Designing an antibody Fv against a ChrR-like cupin domain

This site on a ChrR-like cupin domain-containing protein from Alphaproteobacteria bacterium MarineAlpha10_Bin2 poses a problem of mixed chemistry. Its strands and loops carry acidic, basic, hydroxyl-bearing and small nonpolar side chains, and a binder has to accommodate them together. All structures and outcomes here are computed predictions, not measurements.

Target sequence: MGKNLSSFRSVVNVASAAFGASPPHGMASKTAAPGASGRAYCNISYDPQSGHGCYLLRMAPGASSAPHEHVGYEEFLMLDGELTDSDRTVYRRGDFVSLKPGSKHVSHTVSGCTLAVFIRGGFRSLKEDEALHE

Starting Fv: VH: EVHLQQSGPELVKPGASVKMSCKTSGYSSTYYEIHWMKQSHGKSLEWIGGIDIRKGDTTYNQKFKVRATLTVGRSSSTAYMDLRSLTSEDSAVYYCVRAPYYFQYFMLVWGAGTTVTVSS VL: DIVLTQSPGSLTVSLGQRATISCRASESVIFKGNSLLHWYQQKPGQSPKLLIYRADTLYFGIPARFNGSGSGTDFALTINPVEADDVATYFCQQDLKDLLTFGGGTKLEIK

Numbering is sequential along each chain. Binder residues are marked VH or VL, and unmarked residues belong to the target.

Candidate 1. How would swapping VH Tyr102 to Arg change engagement with the target? Prediction: It strengthens engagement over the starting design. In CDR-H3, the tyrosine lies against Ser86, Val106 and Leu132. Arginine instead forms a salt bridge with Glu134, while VH Tyr101 takes up Leu132 and VL Lys32 gains a hydrogen bond to Thr89. Pairing with an acidic loop residue probably accounts for the gain. This becomes the running best.

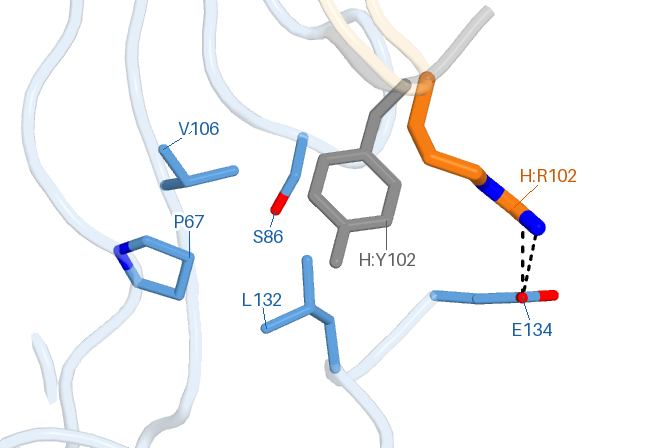
VH Tyr102 to Arg near Ser86, Val106, Leu132 and Glu134, with the old side chain gray, the new one orange and target residues blue. Here and below, any dashes link polar atoms that lie close in one sampled model; the description keeps to bonds found in a majority of the models.

Candidate 2. Is combining VH Ser28 to Phe, VH Gln104 to Phe and VH Phe106 to Thr better, worse or a tie? Prediction: Better. In CDR-H1, VH Phe28 trades Thr31 and Ala32 for Ser37, Gly38, Gly62 and Ala63. In CDR-H3, VH Phe104 keeps Thr84 and adds Asp85, Ser86 and His108, while VH Thr106 still meets Val110. The new rings may bury more surface, though this comparison cannot divide the credit. All three swaps carry forward.

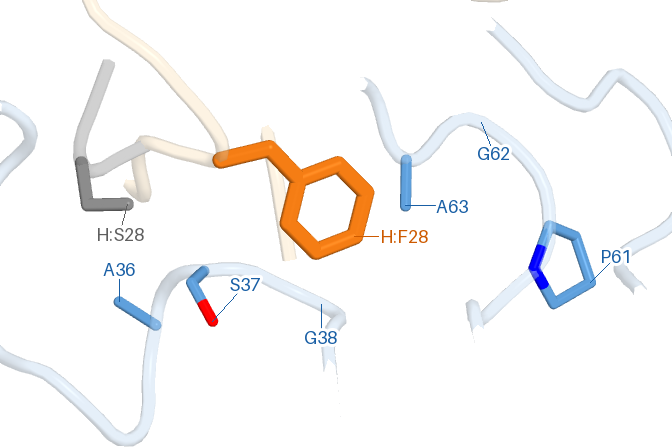
VH Ser28 to Phe near Ser37, Gly38, Gly62 and Ala63, with the old binder laid onto the new pose.

Candidate 3. Does returning VH Phe28 to Ser gain or lose affinity against the running best? Prediction: Neither; affinity is about the same. Serine gives up the ring's contacts and only grazes Thr31. The previous gain therefore probably rests on one or both CDR-H3 swaps. The running best keeps its phenylalanine.

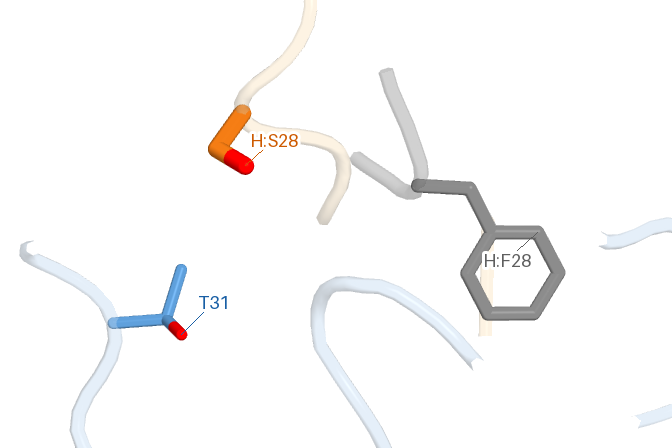
VH Phe28 to Ser near Thr31, with the old binder laid onto the new pose.

Candidate 4. Does VH Arg54 to Tyr make the binder stick better? Prediction: No, binding stays roughly where it is. This CDR-H2 arginine has no steady partner in the running best. Tyrosine hydrogen-bonds to the Leu126 backbone and rests against Glu128, but CDR-H3 loses some contact with Ser86 and Arg88, perhaps offsetting the additions. The swap is dropped.

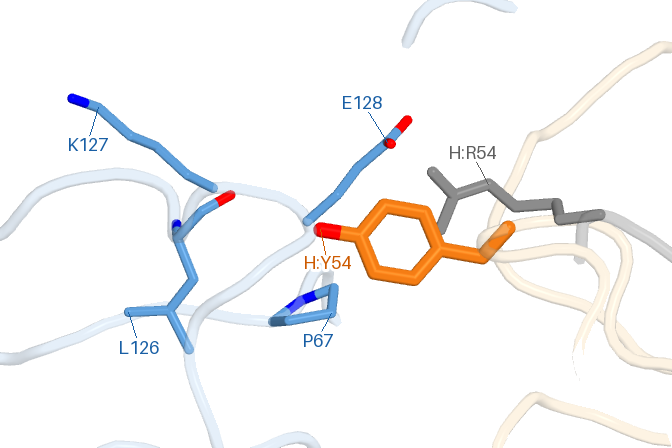
VH Arg54 to Tyr near Pro67, Leu126, Lys127 and Glu128.

Candidate 5. Would VH Ser29 to Asn, VH Leu108 to Val and VL Tyr53 to Gln be worth keeping together? Prediction: No, binding declines sharply. The framework tyrosine hydrogen-bonds to Glu82 and Ser111, whereas glutamine retains only its contact with Val110. VL Phe60 also loses its backbone bond to Ser111, and the shorter VH Val108 scarcely reaches Val110. These losses seem to outweigh a new bond from VH Asn29 to the Ser65 backbone. None is kept.

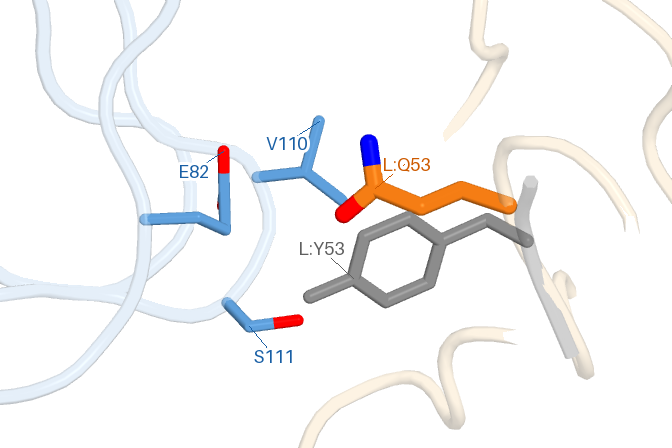
VL Tyr53 to Gln near Glu82, Val110 and Ser111.

Candidate 6. How would VL Leu36 to Phe change engagement? Prediction: It leaves engagement essentially unchanged. The CDR-L1 ring settles against Arg88, which leucine only brushes. However, VH Phe103 loses its hold on that arginine, including a backbone hydrogen bond, so one contact appears to replace another. The running best stands.

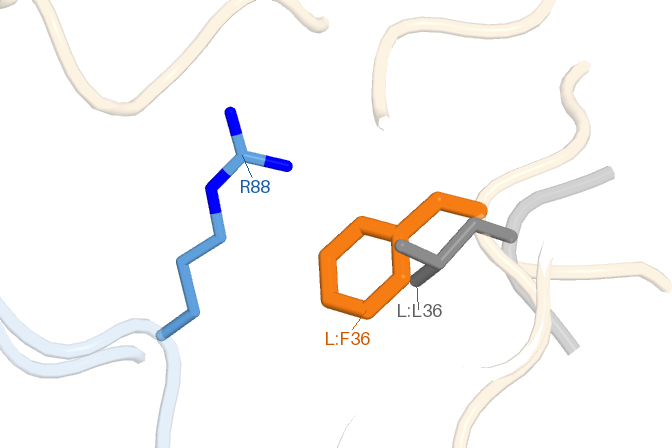
VL Leu36 to Phe beside Arg88.

Candidate 7. Which tag fits VH Phe28 to Ser, VH Ala99 to Leu and VL Asp98 to Leu together: better, worse or tie? Prediction: Better. The serine again surrenders the ring's contacts and makes little difference alone, which points to one or both leucines. Neither position, in CDR-H3 and CDR-L3, steadily touches the target before or after, so direct contacts do not explain the gain. VH Phe103 newly meets Glu134, possibly reflecting altered loop shape. All three enter the running best.

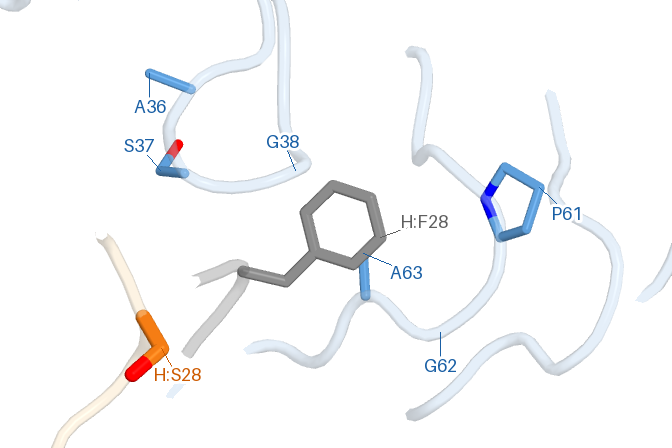
VH Phe28 to Ser near Ser37, Gly38, Gly62 and Ala63.

Candidate 8. Is affinity gained or lost with VH Arg102 to His, VL Lys32 to Asn and VL Leu36 to Tyr? Prediction: Much affinity is lost. Histidine gives up the Glu134 salt bridge. Asparagine, in CDR-L1, gives up the Asp87 salt bridge and hydrogen bonds to Thr89 and the Asp87 backbone. Both replacements are shorter and largely uncharged, a likely poor match for these acids. VL Tyr36 bonds to the Arg88 backbone, but VL Leu96 loses its bond to that residue. The swaps are discarded.

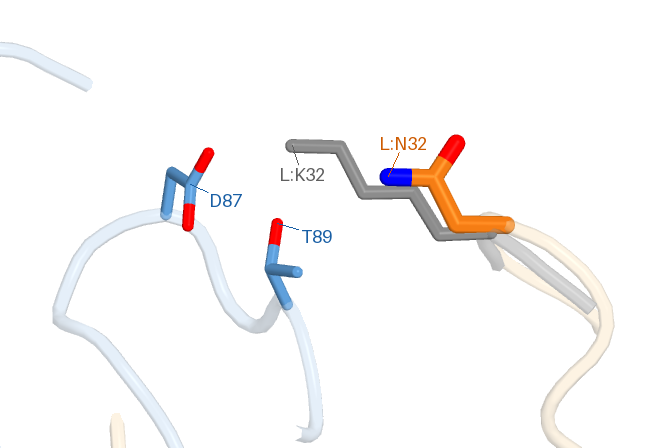
VL Lys32 to Asn near Asp87 and Thr89.

Candidate 9. Do VH Tyr101 to Val, VH Tyr105 to Arg and VL Phe31 to Arg help the binder stick? Prediction: No, they make binding worse. Valine loses the tyrosine's contacts with Ser86 and Val106. Both new arginines sit near Arg88, one replacing a tyrosine with no steady partner, the other a ring that leans on Arg88. Charge repulsion and lost packing are both plausible causes. The running best stays.

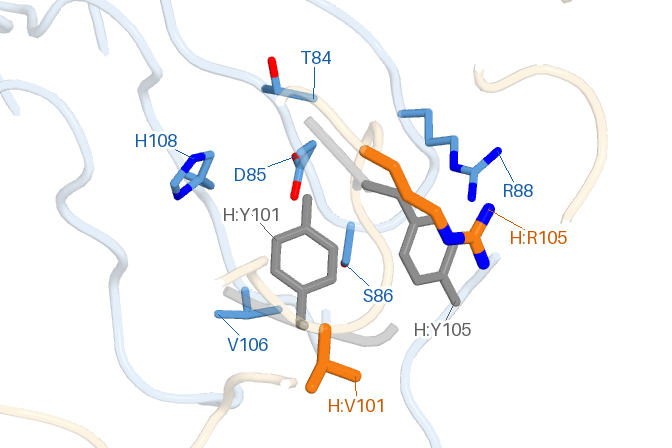
VH Tyr101 to Val and VH Tyr105 to Arg near Ser86, Arg88, Val106 and His108.

Candidate 10. Would VH Tyr27 to Ser be worth adopting? Prediction: Not especially; binding barely changes. The CDR-H1 ring rests on Ala36, which serine hardly reaches, suggesting that this contact contributes little. Tyrosine stays.

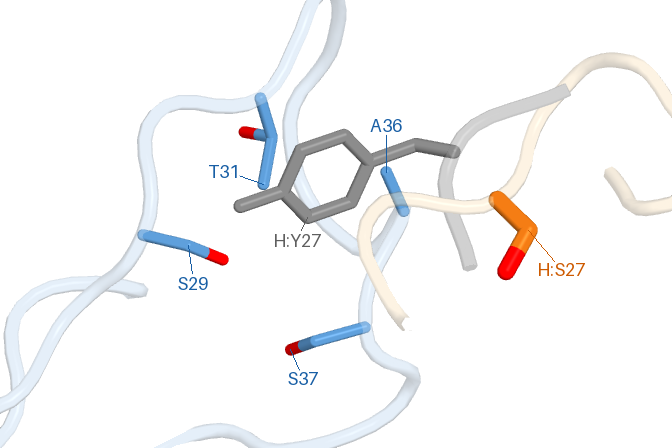
VH Tyr27 to Ser near the target's Ser29, Thr31, Ala36 and Ser37.

Candidate 11. What would VL Leu58 to Thr do to engagement? Prediction: It leaves engagement much the same. Either side chain only skims Ser111 from CDR-L2, so there is apparently little to gain or lose. Leucine is retained.

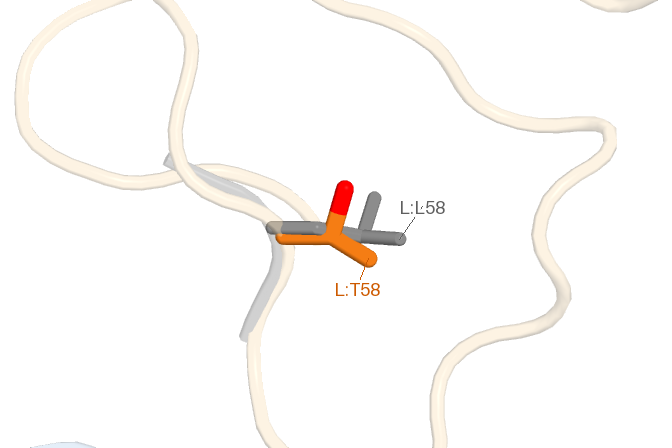
VL Leu58 to Thr, with no target residue close enough to draw.

Candidate 12. Are VH Tyr101 to Glu, VH Phe104 to Pro and VL Leu36 to Tyr jointly better, worse or a tie? Prediction: Far worse. VH Tyr101 covers Ser86 and Val106, and VH Phe104 now covers His108 and Val110. Neither replacement holds a steady contact. Removing both rings probably uncovers this surface, and proline may also distort CDR-H3. VL Tyr36 again bonds to the Arg88 backbone without rescuing the combination. Nothing carries forward.

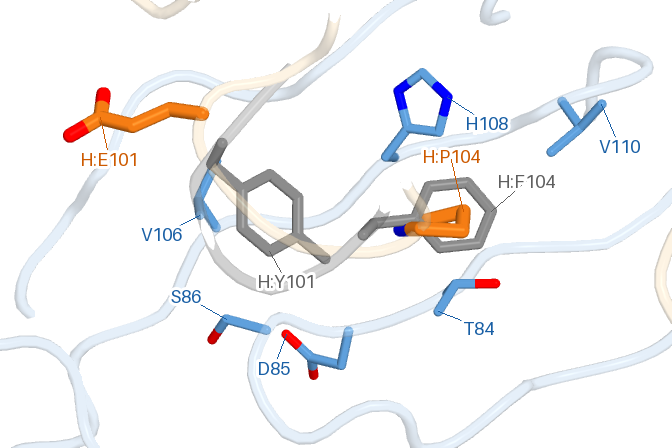
VH Phe104 to Pro and VH Tyr101 to Glu near Ser86, Val106, His108 and Val110.

Candidate 13. Does combining VH Arg102 to Tyr, VL Leu36 to Tyr and VL Leu96 to Ala gain or lose affinity? Prediction: It loses affinity. VH Tyr102 returns to Val106 and Leu132 at the cost of the Glu134 salt bridge, an unfavorable trade judging by candidate 1. In CDR-L3, VL Ala96 loses the backbone hydrogen bond to Arg88, while VL Tyr36 gains its own bond there. The running best is unchanged.

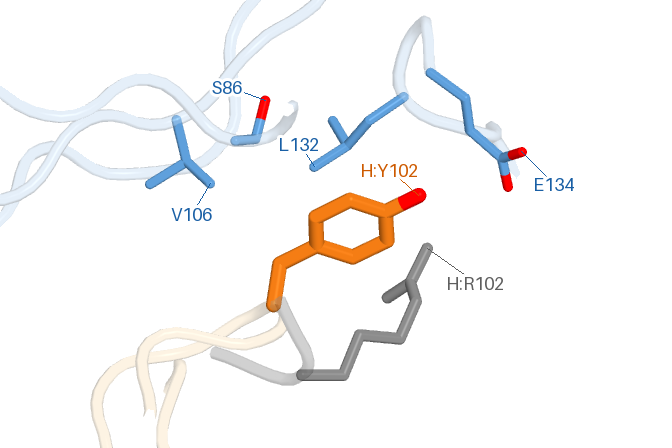
VH Arg102 to Tyr near Ser86, Val106, Leu132 and Glu134.

Candidate 14. Does VL Phe60 to Trp make the binder stick better? Prediction: No, binding stays about level. Both CDR-L2 rings lie against Pro61 and Ser111, and the backbone bond to Ser111 persists. The larger ring finds no new partner and is not adopted.

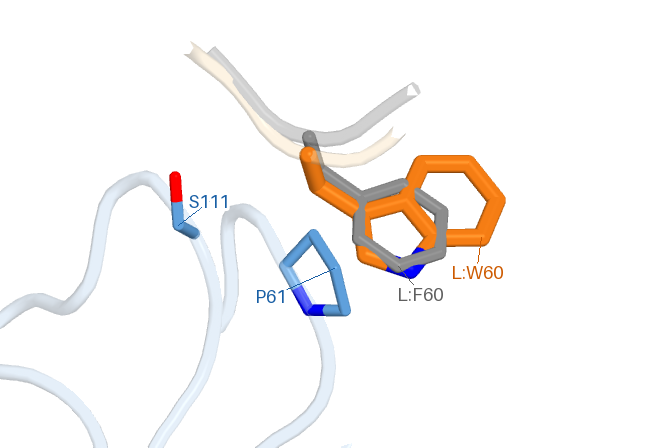
VL Phe60 to Trp near Pro61 and Ser111.

The overall best is candidate 7, carrying VH Ala99 to Leu, VH Tyr102 to Arg, VH Gln104 to Phe, VH Phe106 to Thr and VL Asp98 to Leu. Its predicted binding is far better than the starting design's, with moderate confidence in the modelled interface.

Final Fv: VH: EVHLQQSGPELVKPGASVKMSCKTSGYSSTYYEIHWMKQSHGKSLEWIGGIDIRKGDTTYNQKFKVRATLTVGRSSSTAYMDLRSLTSEDSAVYYCVRLPYRFFYTMLVWGAGTTVTVSS VL: DIVLTQSPGSLTVSLGQRATISCRASESVIFKGNSLLHWYQQKPGQSPKLLIYRADTLYFGIPARFNGSGSGTDFALTINPVEADDVATYFCQQDLKLLLTFGGGTKLEIK

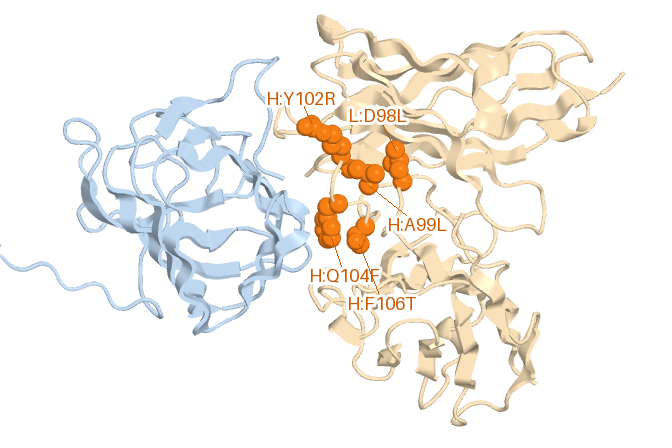
The whole final complex, with the target pale blue, the binder pale orange and side chains that differ from the start as orange spheres.

The predictions favor long, positive side chains facing the target's acids: VH Arg102 at Glu134 and VL Lys32 at Asp87. They also favor aromatic VH Tyr101 and VH Phe104 over the surface from Ser86 to Val106, His108 and Val110, nonpolar VH Leu108 at Val110, and VL Tyr53 bonding to Glu82 and Ser111. Of these, only VH Arg102 is tested alone; the rest are inferred from grouped swaps, as is the benefit of the VH Leu99 and VL Leu98 pair.

The predictions disfavor combinations that shorten these side chains or bring positive charge near Arg88. A ring at VL position 36 shows no net benefit, and the single swaps at VH positions 27, 28 and 54 and VL positions 58 and 60 make little predicted difference.